A binder at this site faces a mixed surface: small nonpolar patches of valine and proline lie among arginines and other polar groups, so it must cover the greasy parts without stranding a charge away from water. The site is a largely helical face of a nucleotidyltransferase-like protein from Bradyrhizobium. The structures and binding effects described here, however plausible, are computed predictions and not measurements.

Target sequence: MQAPTRNQRELGRRIDTFLKSDARGIEAHELIQRLSTVGKVGIFGGMVRDIARSGSDAFASDIDLVVEGDADDLAGLFAGGTAERNRFGGYRLDGHHVKFDVWALHNTWAIKEGLVRASGLGDLIKTTFFDWDAVVYIPLEHKLHCSADYFERIDSGVVTINLEQNPNPLGAIARTLRLLVDWEVGLSQHLADFLWQQIRAYDVNSLVRAQKYTLGHVPVKRQSIPVLHRKLSARDFFQKDFRYPRNGRAWA

Starting binder sequence: MLKEKITKKYIKKYKKLYKLDKLKEIEKLLEEFEKDMEENGIDDEDIDEGFRMFIKVLLEKMK

In silico complex, binder last:
Amino acid sequence: MQAPTRNQRELGRRIDTFLKSDARGIEAHELIQRLSTVGKVGIFGGMVRDIARSGSDAFASDIDLVVEGDADDLAGLFAGGTAERNRFGGYRLDGHHVKFDVWALHNTWAIKEGLVRASGLGDLIKTTFFDWDAVVYIPLEHKLHCSADYFERIDSGVVTINLEQNPNPLGAIARTLRLLVDWEVGLSQHLADFLWQQIRAYDVNSLVRAQKYTLGHVPVKRQSIPVLHRKLSARDFFQKDFRYPRNGRAWA
Amino acid sequence: MLKEKITKKYIKKYKKLYKLDKLKEIEKLLEEFEKDMEENGIDDEDIDEGFRMFIKVLLEKMK
Repeated sequence: MQAPTRNQRELGRRIDTFLKSDARGIEAHELIQRLSTVGKVGIFGGMVRDIARSGSDAFASDIDLVVEGDADDLAGLFAGGTAERNRFGGYRLDGHHVKFDVWALHNTWAIKEGLVRASGLGDLIKTTFFDWDAVVYIPLEHKLHCSADYFERIDSGVVTINLEQNPNPLGAIARTLRLLVDWEVGLSQHLADFLWQQIRAYDVNSLVRAQKYTLGHVPVKRQSIPVLHRKLSARDFFQKDFRYPRNGRAWA
Repeated sequence: MLKEKITKKYIKKYKKLYKLDKLKEIEKLLEEFEKDMEENGIDDEDIDEGFRMFIKVLLEKMK
């Protein structure tokens, strides 16, 4: 595990190294070259965040690629292939070493819904639920887009909400619970309040199923949800963050 | 109904532990609640409703 990156140059270098030397990265680079015939290609969110936070060896999820180009031209690129379409007009591709989600910039949910006005890939940083995901790397231009304080935010170990409106609230809850429990990340008071409200709004079984569906496991079991809610309800609002017990198993 | 009788018993114990801030004991109590419900053939939707009642108790006691 590598230390968190301190700046855009260091992050760009790590990503470029990943694209040149890791089997997953080499496969991604080949796909990026193909996609570039449609338009500018950005690596978005989770991969960039994980490499920034912990380095490429810690990255184990899918690679999200966004194309600044015509959605019909993108569809033409995948015509007759094995890519699976989703309800947002994106494509799921199973590579040999890694899975990809690919979509056109203007099919990004927040942009399509008019919540974010986008003129280019850099505007994707306004569309994420988490601030830690608000990062885009354009490998063929060696250009990173993020807020000026992105690296300070990663280093703080505290995650917050960037854009609260999202198409999948249960998925956002599940990912919040993974950050809190599995990653032992602190939640801002804004995100902690979101979690508190969502636990009250949903069936407990729905919260458990959302974790299994989104994460493949259940960081917060059914019997633990009322305990988490109790702790959230009693949190010290003057603290900068809300944290789960260090060992991530049960409250002490 | 049996499900209501079981839930009422565990809510009473839960309120005592809640007031004393005994979080580990609360988690164990809720594991026992779930097991008790399953052993009595209570379906998963009714068990879920029971867990919702534990969350509701917290709302009533928050000021």

The binder is a three-helix minibinder of 63 residues. Every replacement is in the binder, and every residue mentioned with a number above 63 is the target's. Each mutant is made from, and compared with, the best design so far, called the incumbent.

Q: Would changing lysine 24 to glutamate and aspartate 48 to methionine make predicted binding worse or better?

A: Far worse. Asp48, on helix 3, hydrogen-bonds to the backbone of the target's Val204 and Asn205, while Lys24, on helix 2, has no steady partner. Methionine cannot reproduce those bonds, but the mutant has no reliable modelled position, and this pair does not show which replacement is responsible.

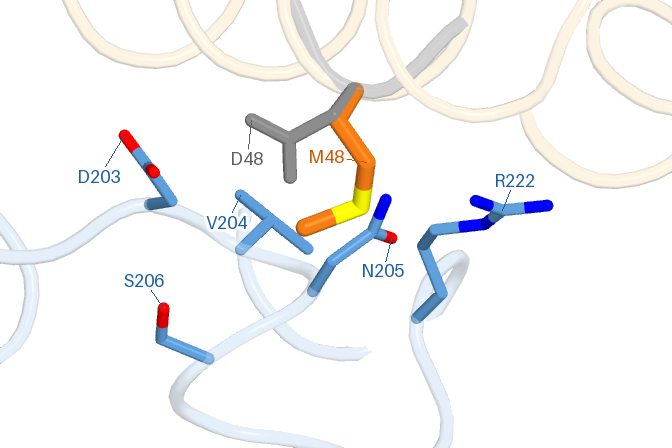
Aspartate 48 to methionine, overlaid on the incumbent's pose, with the old side chain gray, the new one orange and target residues, including Asp203, Val204 and Asn205, blue. Throughout, dashed lines are the polar contacts of just the one model drawn; some don't hold up in repeat predictions, and the text doesn't count them.

Q: Would tyrosine 18 to leucine be expected to help or hurt the interaction with the target?

A: Hurt. Tyr18, on helix 1, rests against the target's Arg230 and hydrogen-bonds to it through its own backbone. Leucine keeps the contact but loses the bond, perhaps because the two residues sit differently.

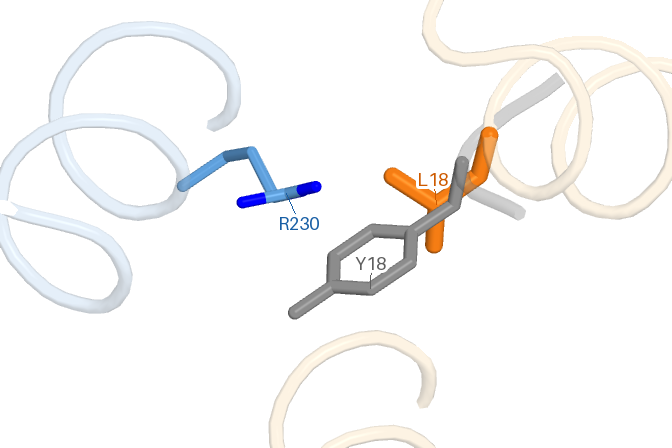
Tyrosine 18 to leucine, beside the target's Arg230.

Q: Is the mutant with glutamate 34 to tyrosine and phenylalanine 51 to tryptophan predicted to bind less well than the incumbent?

A: Yes, far less well. Glu34, on helix 2, forms a salt bridge with the target's Arg222, and Phe51, on helix 3, nestles among Val204, Arg222, Gln223 and Pro226. No trustworthy complex emerges. The missing charge, the bulkier ring or both could be responsible.

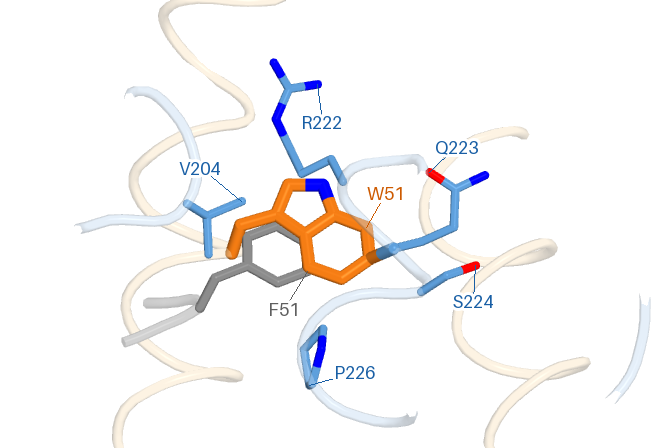
Phenylalanine 51 to tryptophan, among the target's Val204, Arg222, Gln223 and Pro226.

Q: Would leucine 23 to lysine, together with glutamate 38 to lysine, make computed binding worse or better?

A: Much worse. On helix 2, Leu23 lies against the target's Val227, Arg230 and Trp251, while Glu38 only grazes Arg222. The mutant's placement is uncertain, but losing a nonpolar contact and adding positive charge near arginines both seem unfavorable.

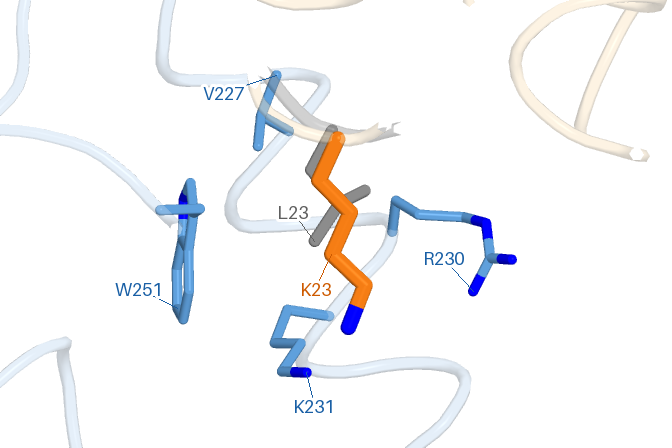
Leucine 23 to lysine, overlaid on the incumbent's pose near the target's Val227, Arg230, Lys231 and Trp251.

Q: Would glutamate 34 to glutamine and arginine 52 to serine help or hurt the modelled interaction?

A: Hurt. Neutral glutamine cannot keep the salt bridge to the target's Arg222. Serine is probably too short to replace Arg52, which reaches from helix 3 to hydrogen-bond with the backbone of Arg200 and Tyr202. Either loss may matter, though no dependable structure is available to check.

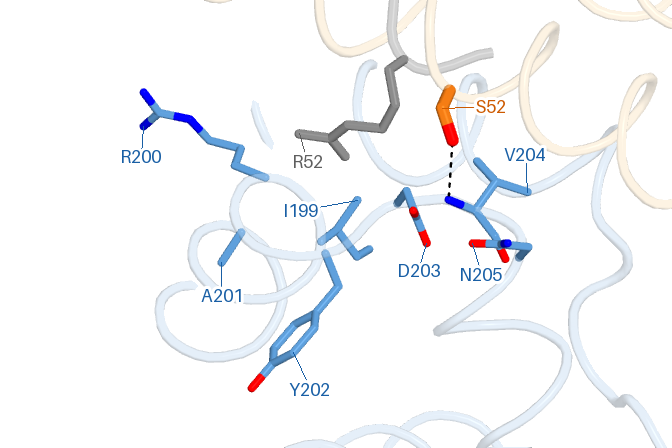
Arginine 52 to serine, near the target's Arg200, Tyr202 and Asp203.

Q: Is the leucine 59 to aspartate mutant expected to bind less well than the incumbent?

A: No, it is predicted to bind far better, and it becomes the incumbent. Leu59, on helix 3, simply leans on the target's Arg200. Aspartate keeps that contact and adds a salt bridge to Arg200 and a hydrogen bond to His229. A carboxylate appears to suit this basic, polar corner much better than a hydrocarbon does.

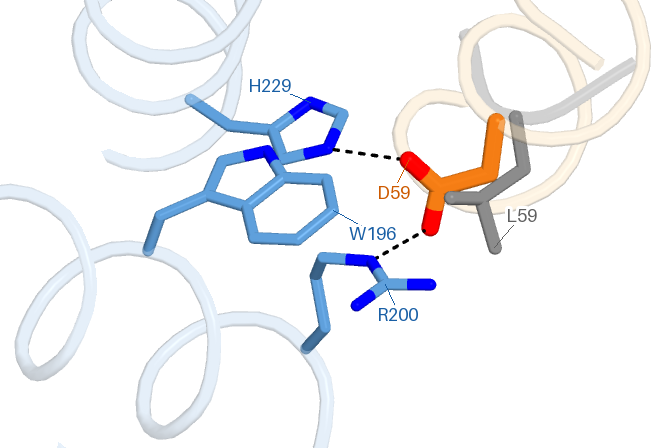
Leucine 59 to aspartate, with the target's Trp196, Arg200 and His229.

Q: Would aspartate 48 to glutamate leave predicted binding worse or better?

A: Far worse. Glutamate keeps the hydrogen bonds to the backbone of the target's Val204 and Asn205, and stays near the like-charged Asp203. Elsewhere, the binder's Arg52 loses touch with Val204. The longer side chain may fit with some strain, but the contacts do not explain so large a drop.

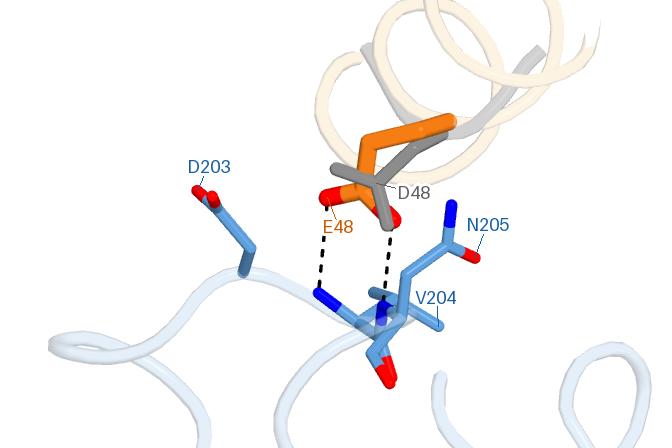
Aspartate 48 to glutamate, beside the target's Asp203, Val204 and Asn205.

Q: Would glutamate 27 to arginine and aspartate 48 to leucine help or hurt the computed interaction?

A: Hurt, badly. Glu27, on helix 2, hydrogen-bonds to the target's Ser224, and arginine reverses its charge on an already basic surface. Leucine removes the polar group facing Val204 and Asn205. The mutant cannot be placed with confidence, and the two effects cannot be separated.

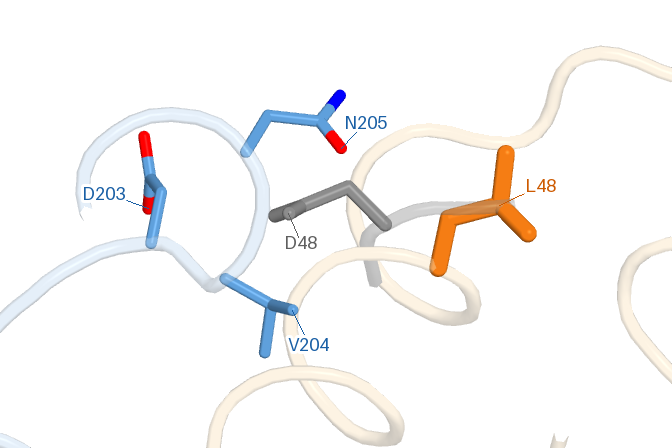
Aspartate 48 to leucine, overlaid on the incumbent's pose by the target's Asp203, Val204 and Asn205.

Q: Is the aspartate 59 to lysine mutant predicted to bind less well than the incumbent?

A: Yes, far less well. Lysine still touches the target's Arg200, but like charges now meet where the salt bridge was, and the hydrogen bond to His229 is gone. Aspartate outranks both a neutral and a positive residue here, which points to charge pairing.

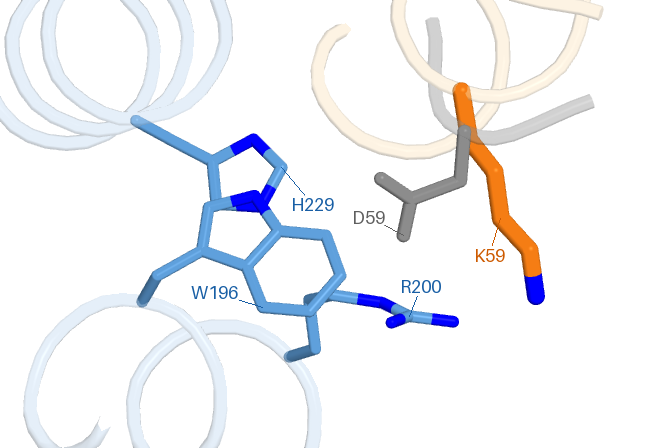
Aspartate 59 to lysine, with the target's Trp196, Arg200 and His229.

Q: Would tyrosine 14 to phenylalanine and lysine 24 to glutamate make modelled binding worse or better?

A: Better, and both replacements carry forward. Tyr14, on helix 1, only brushes the target's Pro226 and Arg230, and Lys24 in the incumbent touches Trp251. Neither new residue has a steady partner. The binder's Met62 gains contact with Arg230 and Ala234, while Arg52 leaves Val204. A more negative binder may suit this basic site, but the contacts offer no clear explanation.

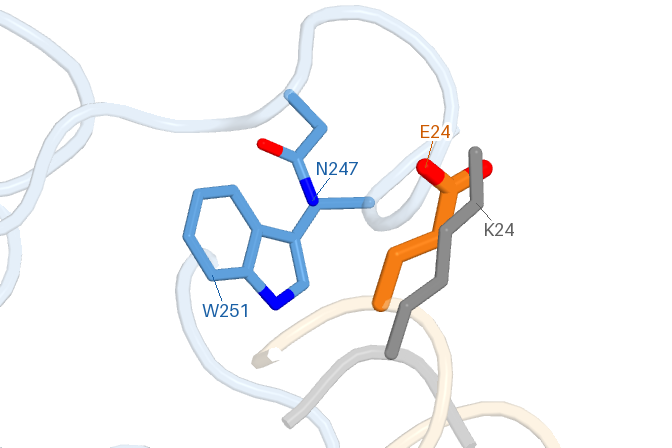
Lysine 24 to glutamate, near the target's Asn247 and Trp251.

Q: Would tyrosine 18 to leucine, combined with leucine 58 to valine, help or hurt the predicted interaction?

A: Help, and this mutant is the new incumbent. Leu18 again touches the target's Arg230 without the backbone hydrogen bond, and Val58, on helix 3, keeps leucine's contacts with His229 and Arg230. The binder's Phe14 now meets Pro226, and Glu27 settles against Ser224. Since Leu18 alone hurts the starting design, the gain may come from the smaller valine, from the pairing, or from Leu18 behaving differently in the changed background.

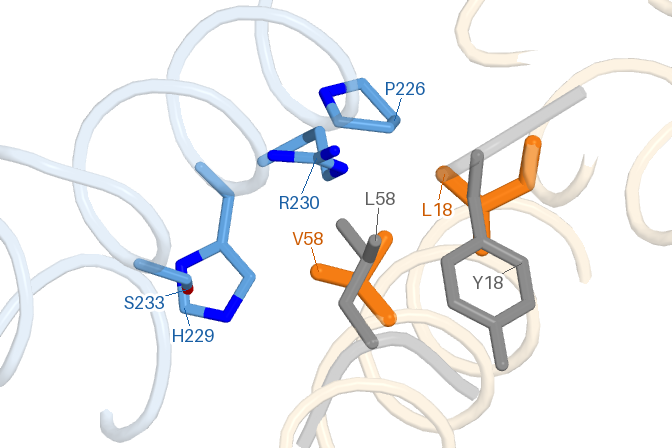
Leucine 58 to valine and tyrosine 18 to leucine, around the target's Pro226, His229, Arg230 and Ser233.

Q: Is the mutant with phenylalanine 14 to alanine and leucine 23 to proline computed to bind less well than the incumbent?

A: Yes, much less well. Phe14 touches the target's Pro226, and Leu23 lies against Val227, Lys231 and Trp251. Alanine removes the ring, and proline may distort helix 2 as well as shrinking its contact. With no credible bound arrangement, both remain suspects.

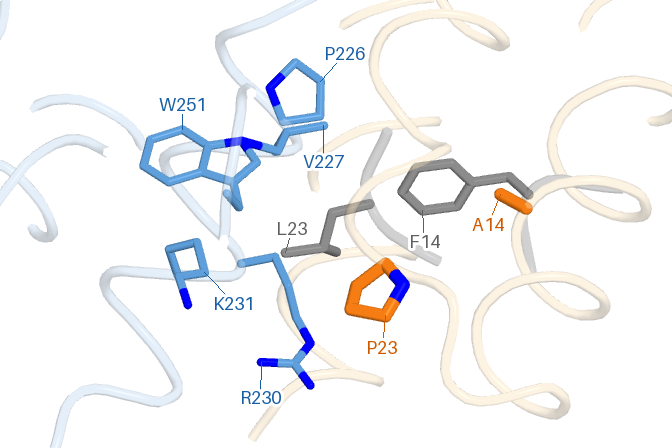
Leucine 23 to proline and phenylalanine 14 to alanine, overlaid on the incumbent's pose near the target's Pro226, Val227 and Trp251.

Q: Would isoleucine 47 to glutamine make expected binding worse or better?

A: Neither better nor worse, so the incumbent stays. Ile47, on helix 3, hardly reaches the target's Arg222, whereas glutamine lies against it and forms a hydrogen bond. Meanwhile the binder's Arg52 loses contact with Asp203. A new hydrogen bond may gain little when it merely replaces one to water.

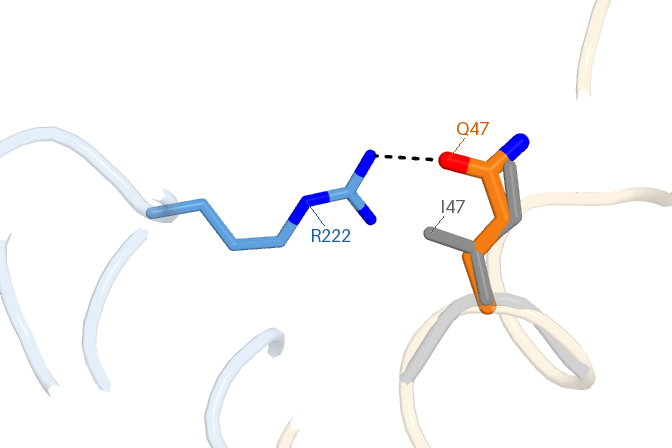
Isoleucine 47 to glutamine, beside the target's Arg222.

Q: Would glutamate 24 to tyrosine and aspartate 48 to serine help or hurt the modelled interaction?

A: Neither, really, and the pair is not kept. Serine preserves the hydrogen bonds to the backbone of the target's Val204 and Asn205 without putting a charge beside Asp203. Tyrosine rests on Trp251, which Glu24 only skims. The binder's Glu38 and Ile47 engage Arg222, but Phe14 leaves Pro226, Leu23 leaves Val227, and Glu31 loses a hydrogen bond to Gln223. Gains and losses may cancel.

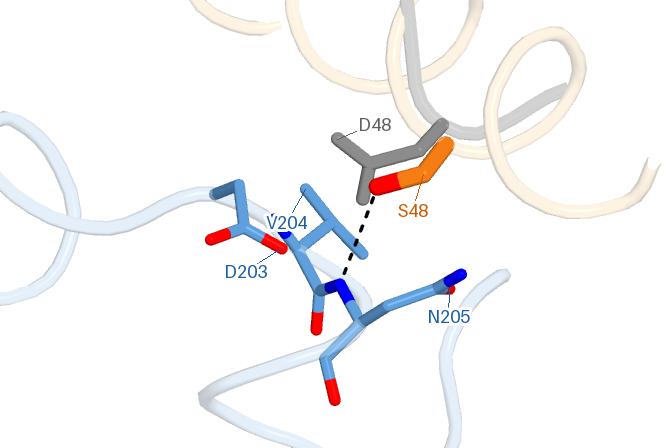
Aspartate 48 to serine, beside the target's Asp203, Val204 and Asn205.

Q: Is the mutant with arginine 52 to tyrosine and valine 58 to tryptophan predicted to bind less well than the incumbent?

A: Yes, by a wide margin. Arg52 lies along the target's Asp203, and Val58 fits against His229 and Arg230. Tryptophan may be too big for a space that accepts leucine or valine, but the complex is too uncertain to show this, and the tyrosine could also be responsible.

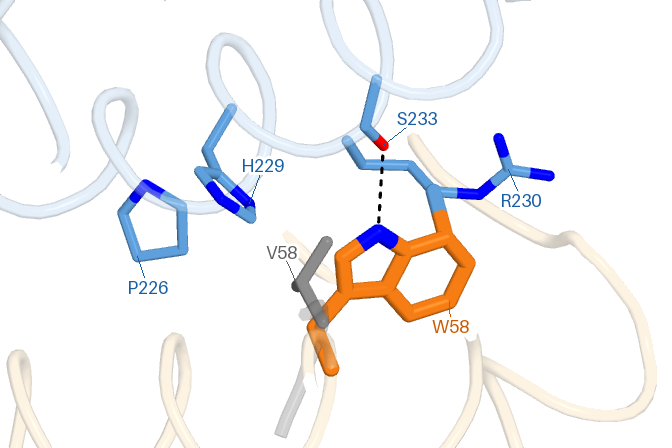
Valine 58 to tryptophan, with the target's Pro226, His229, Arg230 and Ser233.

Q: Would glutamate 38 to leucine and aspartate 48 to isoleucine make computed binding worse or better?

A: About the same, and the incumbent stands. Leu38 gives up a marginal contact with the target's Arg222. Ile48 touches Asp203 and Asn205 but lacks aspartate's hydrogen bonds, and the binder's Glu34, Asp44 and Arg52 also lose some contact. Relief of the repulsion with Asp203 may compensate. At least in this background, hydrogen bonds from position 48 appear dispensable.

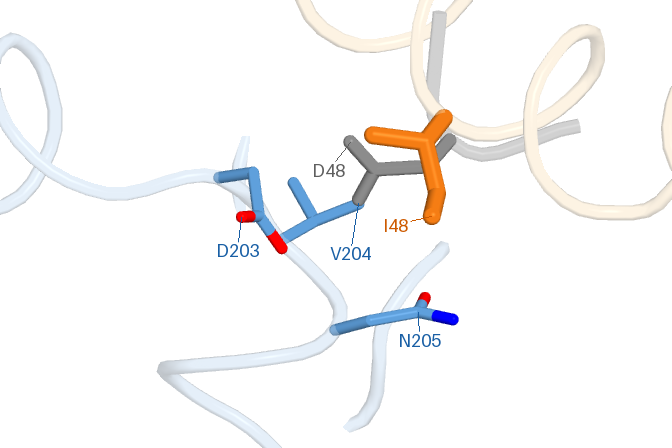
Aspartate 48 to isoleucine, beside the target's Asp203, Val204 and Asn205.

Q: Would glutamate 24 to methionine and phenylalanine 54 to isoleucine be expected to help or hurt the interaction?

A: Hurt, severely. Glu24 sits at the fringe by the target's Ala250 and Trp251, while Phe54, on helix 3, presses on Pro226. The mutant finds no convincing position on the target. Since position 24 accepts quite different side chains, the lost ring is the likelier cause, though it is not tested alone.

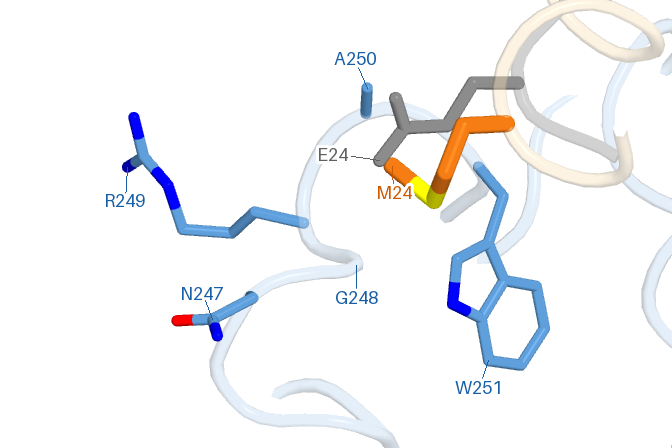
Glutamate 24 to methionine, near the target's Arg249, Ala250 and Trp251.

Q: Is the glutamate 27 to aspartate mutant predicted to bind less well than the incumbent?

A: No, about as well, and the incumbent remains. The shorter acid keeps the hydrogen bond to the target's Ser224 but no longer reaches Val227 or Ala250. The binder's Glu38 gains a salt bridge with Arg222, while Phe14 leaves Pro226 and Glu31 loses its bond to Gln223. Either acid seems adequate here.

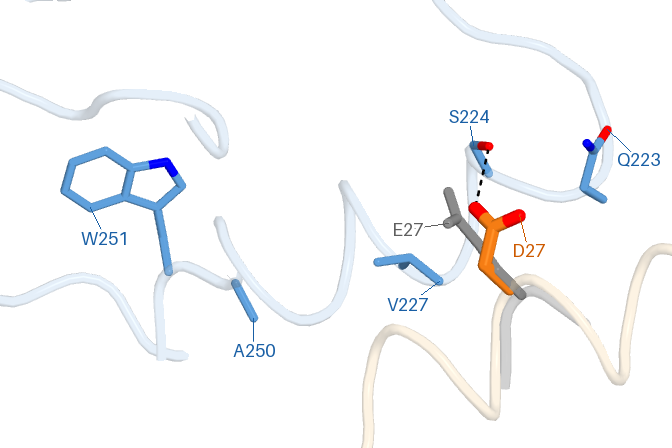
Glutamate 27 to aspartate, with the target's Ser224, Val227 and Ala250.

The best design overall carries tyrosine 14 to phenylalanine, tyrosine 18 to leucine, lysine 24 to glutamate, leucine 58 to valine and leucine 59 to aspartate. It is predicted to bind far better than the starting design, and its interface is modelled with confidence.

Final binder sequence: MLKEKITKKYIKKFKKLLKLDKLEEIEKLLEEFEKDMEENGIDDEDIDEGFRMFIKVVDEKMK

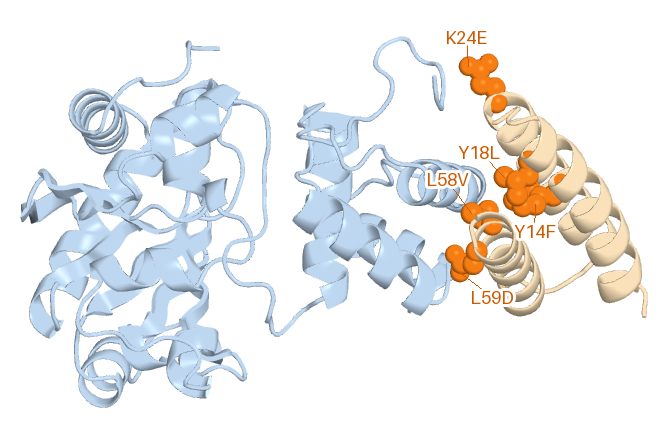
The whole final complex, with the target pale blue, the binder pale orange and the side chains that differ from the start as orange spheres.

For this target, the predictions most clearly favor aspartate at binder position 59, facing Arg200 and His229. Other binder acids follow the same pattern in the model: Glu34 and Asp44 pair with the target's Arg222, and Asp21 with Arg230, while either acid at position 27 can hydrogen-bond to Ser224.

They also favor keeping a nonpolar center. The binder's Leu30, Phe51, Phe54 and Ile55 surround the target's Pro226, Leu23 and Ile26 cover Val227, and Leu18 and Val58, favored as a pair, meet Arg230. Position 48 follows no simple rule. Aspartate serves well, serine and isoleucine are tolerated in double mutants, glutamate alone is strongly disfavored, and methionine and leucine appear only in pairs that fare badly.

The clearest things to avoid are lysine at 59 and glutamate at 48. With less certainty, because the evidence comes from paired replacements, the predictions also argue against positive charges at 23, 27 or 38, proline at 23, tryptophan at 51 or 58, and giving up the acid at 34, the arginine at 52 or the aromatic ring at 54.